Nanobody swaps at a loop and helix site on ribonuclease VapC

A proline stood out at this site on the bacterial ribonuclease VapC, in a short loop leading into a helix with acidic side chains. Nearby lay several leucines and another helix bearing arginines. The binder was a nanobody, numbered here sequentially rather than by an antibody scheme. All structures were predicted, and every verdict on binding was computed from them rather than measured.

Target sequence: MTDIYAESSAVLRWLLGAPNADQIEELLASAARITTSAITSPEVGRTLRRLVATQALSPEARDRAWVRFKSAIAHWTVYAVTDEVLARVSEVFPGEPLRTVDAIHLATAAQYGAEIGVPLVVSTDDRVKRNALGLGLLVSDSL

Starting nanobody: QVQLVESGGGLVQPGRSLRLSCAASGYNVEDLRNAWYRQAPGKQRELVASIGPYGVAYYADSVKGRFTISRDNGKNTVYLQMNSLKPEDTAVYYCNVRNDRYWGQGTQVTVSS

At the start, the binder's R33 in CDR1 lay against target G17 and P19, and framework L47 also met P19. In CDR2, Y58 covered target A18 and P19, while Y54 rested on helix residues A61, R64, A65 and R68. N99 in CDR3 hydrogen-bonded to target D22. Each trial made several swaps in the working design, the best so far, and was compared with it.

Trial 1. R33H+G55A+V56A scored far below the starting design, which was kept. No reliable pose emerged. Histidine, shorter and mostly neutral, may have covered target G17 and P19 poorly. The two CDR2 swaps altered residues that had only grazed the target, G55 at its A56 and V56 at a leucine-rich patch.

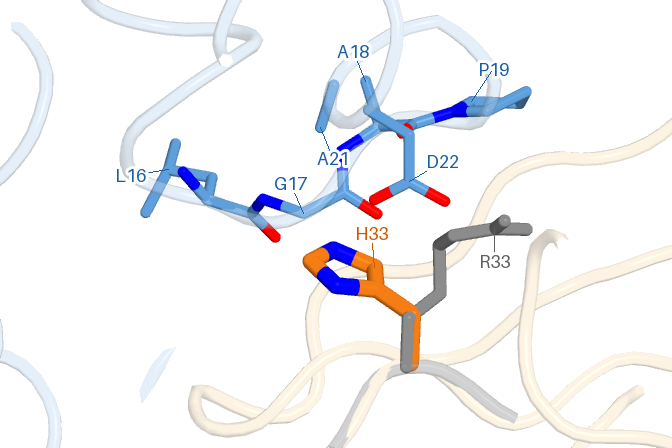
R33H overlaid on the earlier pose near target G17, P19 and D22, with the old side chain gray, the new one orange and target residues blue. Only one of the repeated predictions is pictured each time, with dashes for its possible hydrogen bonds; only those that persist from model to model count as bonds in the text.

Trial 2. D31E+R33K+Y54F was predicted to stabilize the complex greatly and became the working design. K33 kept arginine's contacts, adding a hydrogen bond to the backbone of target P19 and a salt bridge with D22. F54, lacking tyrosine's hydroxyl, exchanged target A61 for hydrophobic L15 while staying on R64, A65 and R68. Position 31 in CDR1 made no lasting contact either way, so the other two swaps were likelier contributors.

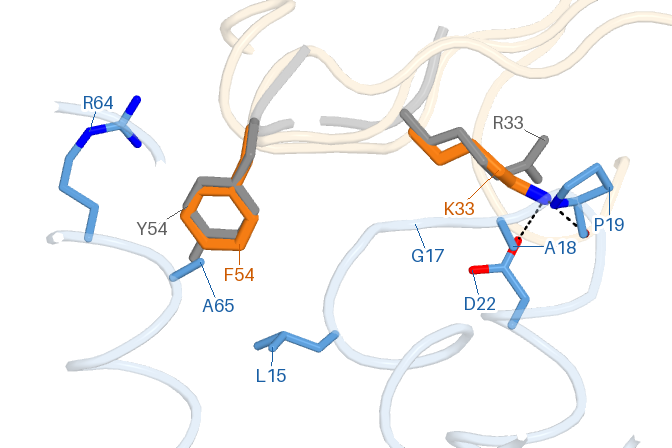
Y54F and R33K among target L15, P19, D22, R64 and A65.

Trial 3. G52A+F54Y+N99S underperformed badly in silico, and its placement was uncertain. G52 in CDR2 had skimmed target L16 and G17, where even a methyl group might crowd the loop. Serine shortened the side chain lying against target D22. Tyrosine had held a pose in the starting design, so it seemed insufficient to explain the failure.

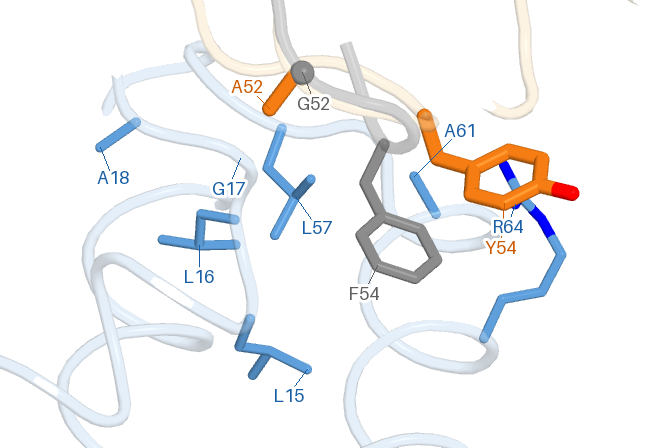
F54Y and G52A superimposed on the earlier pose near target L15, L16, G17 and R64.

Trial 4. K33W+F54E+R98Y was predicted to destabilize the complex severely, leaving no dependable pose. Tryptophan could not reproduce lysine's salt bridge to target D22. Glutamate might have seemed a match for target R64 and R68, but it removed the ring that also covered L15 and A65. R98 in CDR3 had merely brushed D22.

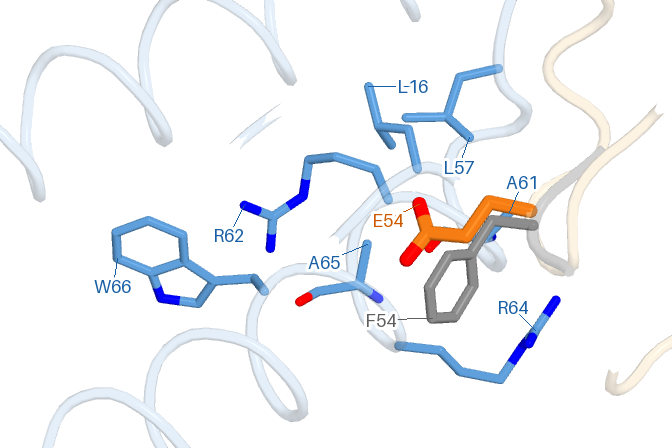
F54E placed on the earlier pose near target A61, R64 and A65.

Trial 5. S50R+P53A+R98L scored far below the working design and could not be placed with confidence. All three original residues had touched the target only lightly. In CDR2, arginine may have been too bulky for the space beside target G17 and P19, and losing proline may have loosened the turn presenting F54.

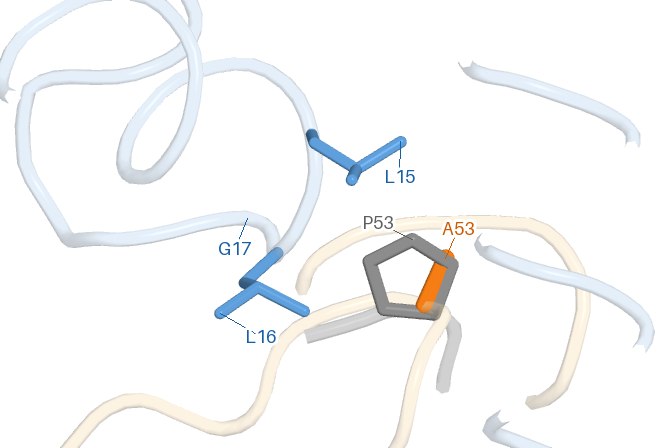
P53A overlaid on the earlier pose beside target L15, L16 and G17.

Trial 6. With S50A+Y58D+N99D, the binder underperformed by a wide margin in silico and had no convincing pose. S50A was a small change, but Y58D stripped the aromatic cover from target A18 and P19. N99D put a negative charge where asparagine had met target D22, plausibly causing repulsion.

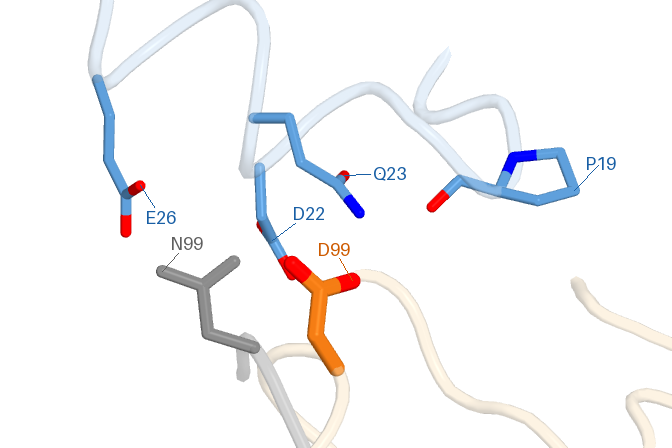
N99D superimposed on the earlier pose near target D22, Q23 and E26.

Trial 7. P53A+G55D+V56N was predicted to be strongly destabilizing, and its pose was unreliable. Losing both proline and glycine could have reshaped the CDR2 turn. Asparagine also brought a polar group to where valine had lightly touched target L16, L51, A56 and L57, a nonpolar patch.

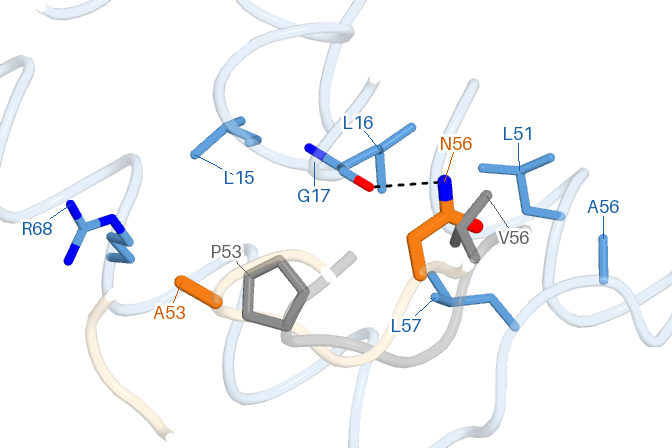
V56N and P53A near target L16, L51, A56 and L57.

Trial 8. P53W+F54M+Y58I scored far lower than the working design, with no trustworthy pose. Methionine and isoleucine were hydrophobic, but neither offered the flat face that F54 had laid on the target's arginine helix or Y58 on its proline loop. Tryptophan added considerable bulk near target L15 and L16.

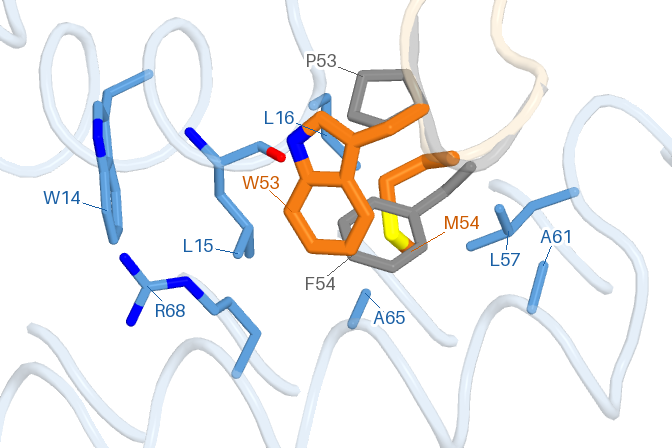
F54M and P53W placed on the earlier pose near target L15, L16, A65 and R68.

Trial 9. F54L+Y58L+N99Q also underperformed heavily in silico and found no settled placement. The same two rings were replaced by aliphatic groups, again suggesting that hydrophobicity alone was not enough. Glutamine lengthened the amide side chain beside target D22, an effect that could not be separated here.

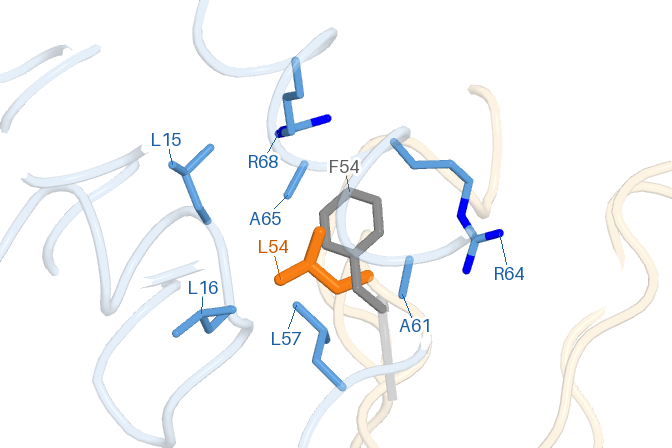
F54L among target L15, R64, A65 and R68.

Trial 10. S50V+R98K+N99Q scored above the working design and replaced it. Valine packed against target P19, which serine had only grazed, while K33 lost its packing there. A small nonpolar group plausibly suited the proline ring. Q99 kept the backbone hydrogen bond to target D22 but not asparagine's packing, and K98 stayed marginal. The presence of Q99 here pointed to the leucines as the likelier problem in trial 9.

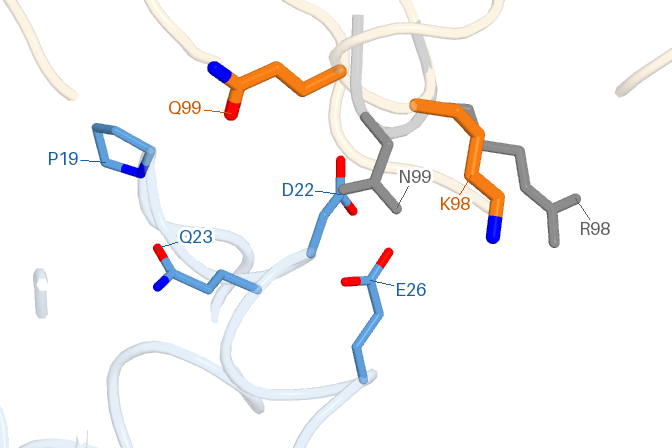
N99Q and R98K near target P19, D22 and Q23.

Trial 11. P53F+K98R+Q99K was predicted to destabilize the complex and was set aside. F53 packed against target L16, G17 and R68 and formed a backbone hydrogen bond with L16, which F54 now also touched. However, neither CDR3 residue held contact with target D22, despite their positive charges. That loss may have outweighed the CDR2 gains.

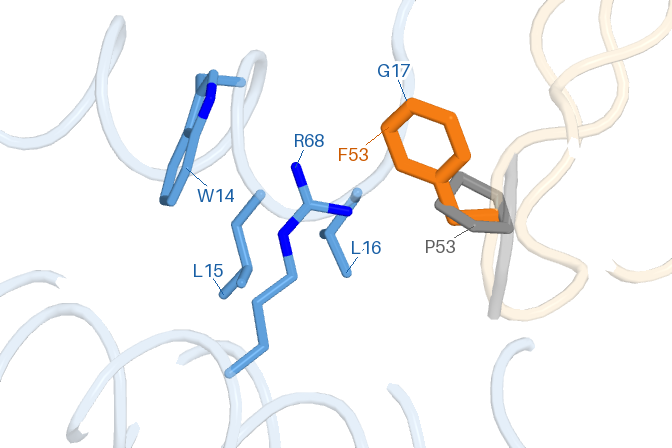
P53F beside target L16, G17 and R68.

Trial 12. F54R+Y58I+K98L scored far below the working design, and no pose was credible. Arginine introduced a positive charge where phenylalanine had rested on target R64 and R68, probably inviting repulsion. Y58I again removed the ring over target A18 and P19, and K98L removed a charge near D22.

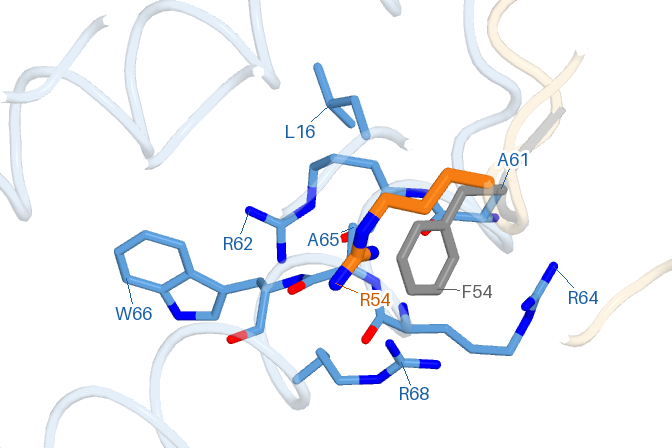
F54R overlaid on the earlier pose near target R64, A65 and R68.

Trial 13. K33R+P53V+Y58I underperformed sharply in silico, without a reliable pose. Arginine kept the charge at position 33, though in the starting design it had formed no salt bridge with target D22. Since that design still docked, the altered CDR2 turn and the missing Y58 ring were stronger suspects.

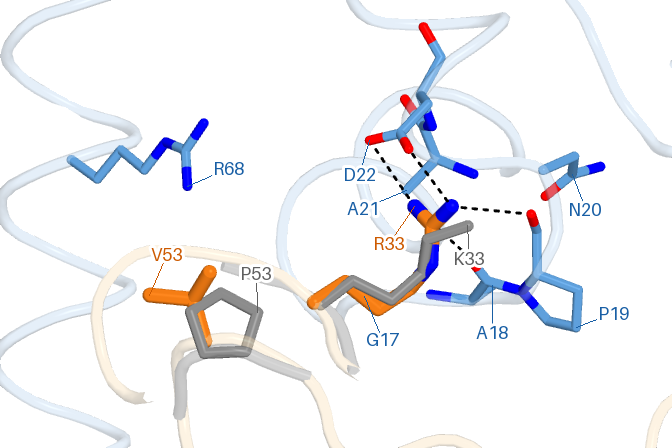
K33R and P53V near target G17, P19, D22 and R68.

Trial 14. F54Y+K98Q+Q99T scored below the working design, though it retained a pose. Y54 lay against target L15, R64, A65 and R68, and T99 supplemented its backbone hydrogen bond to D22 with a side-chain one. Against that, K33 lost its hydrogen bond to the target P19 backbone, and Q98, still grazing D22, carried no charge. The contacts did not clearly explain the decline.

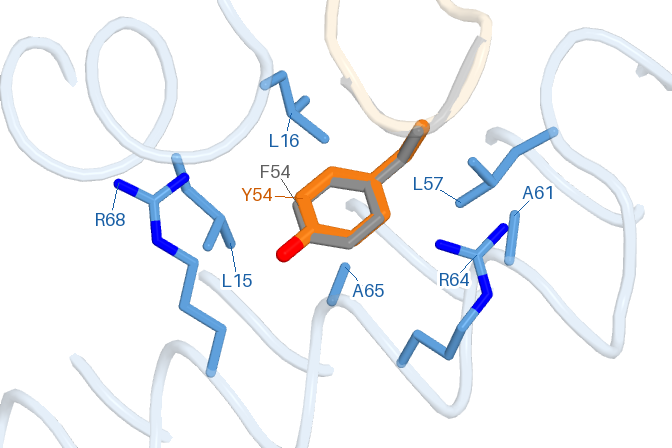
F54Y among target L15, R64, A65 and R68.

Trial 15. K33W+G52Q+F54Y was predicted to destabilize the complex markedly, and its placement was unresolved. Tryptophan again removed the charged partner of target D22, while glutamine added a long side chain where glycine had approached L16 and G17. Either seemed more disruptive than the previously accommodated tyrosine.

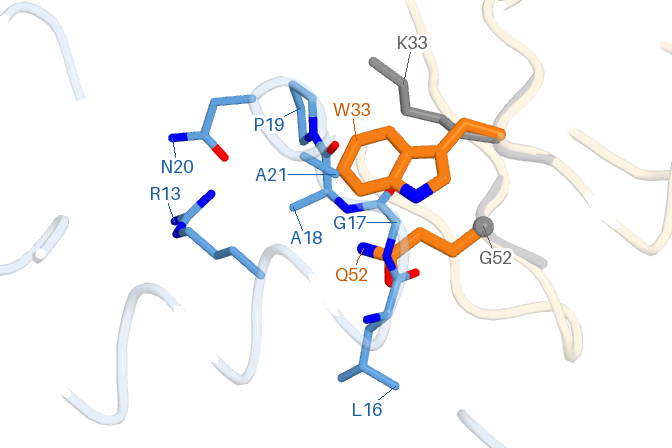
K33W and G52Q superimposed on the earlier pose near target L16, G17 and P19.

Trial 16. P53I+F54I+Y58F fell far below the working design in score and gave no dependable pose. Consecutive branched residues replaced the CDR2 proline and the ring on target R64, A65 and R68. F58 kept an aromatic ring, so this combination could not establish whether tyrosine's hydroxyl mattered.

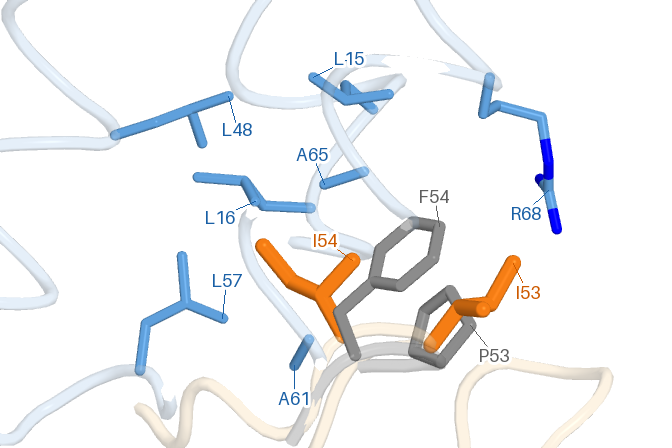
F54I and P53I placed on the earlier pose near target L15, L16, A65 and R68.

Trial 17. N28T+N34T+A57T outperformed the working design in silico and was carried forward. None of these positions, two in CDR1 and one in CDR2, contacted the target steadily before or after. Elsewhere, the binder's E30 gained a salt bridge with target R64, and K33 gained packing on A21 while losing its hydrogen bond to the P19 backbone. The threonines may have acted indirectly by adjusting the loops.

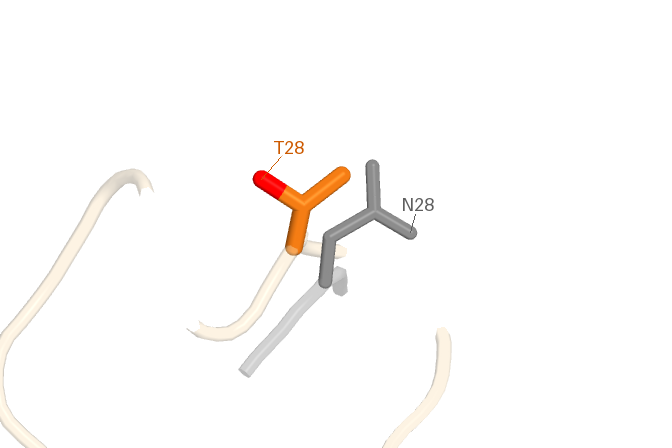
N28T, with no target residue close enough to be drawn.

The design from trial 17 was the best overall. It combined the swaps of trials 2, 10 and 17, had a confidently predicted interface and scored far above the start.

Final nanobody: QVQLVESGGGLVQPGRSLRLSCAASGYTVEELKTAWYRQAPGKQRELVAVIGPFGVTYYADSVKGRFTISRDNGKNTVYLQMNSLKPEDTAVYYCNVKQDRYWGQGTQVTVSS

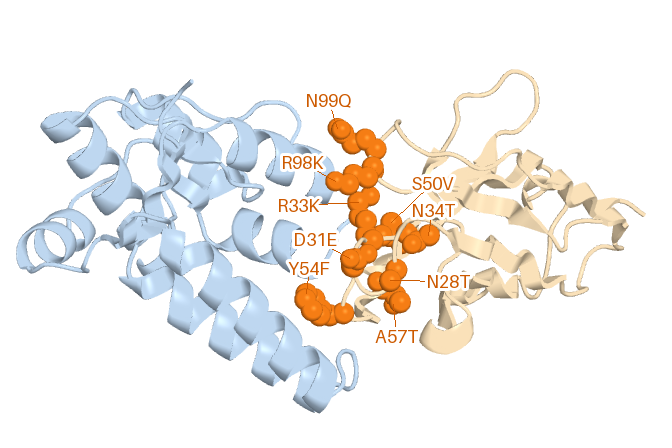
The final complex, with the target pale blue, the binder pale orange and side chains that differ from the start as orange spheres.

The predictions favored nonpolar cover for the target's proline loop, with binder L47, V50 and Y58 on P19 and Y58 also on A18. They favored an aromatic ring at binder position 54, phenylalanine in the best designs, against target L15, R64, A65 and R68. Target D22 was best served by a salt bridge from K33 and a backbone hydrogen bond from a neutral residue at 99, finally glutamine. Acidic E30 complemented target R64, although the binder's framework R71 left a like charge near that arginine.

Changes to avoid, by the same predictions, included nonaromatic residues at binder positions 54 and 58, aromatic residues at 33, charges at 99, and replacements for G52, P53, G55 or V56 in CDR2. Because swaps always came in groups, these were patterns across variants, and no single swap's effect was isolated.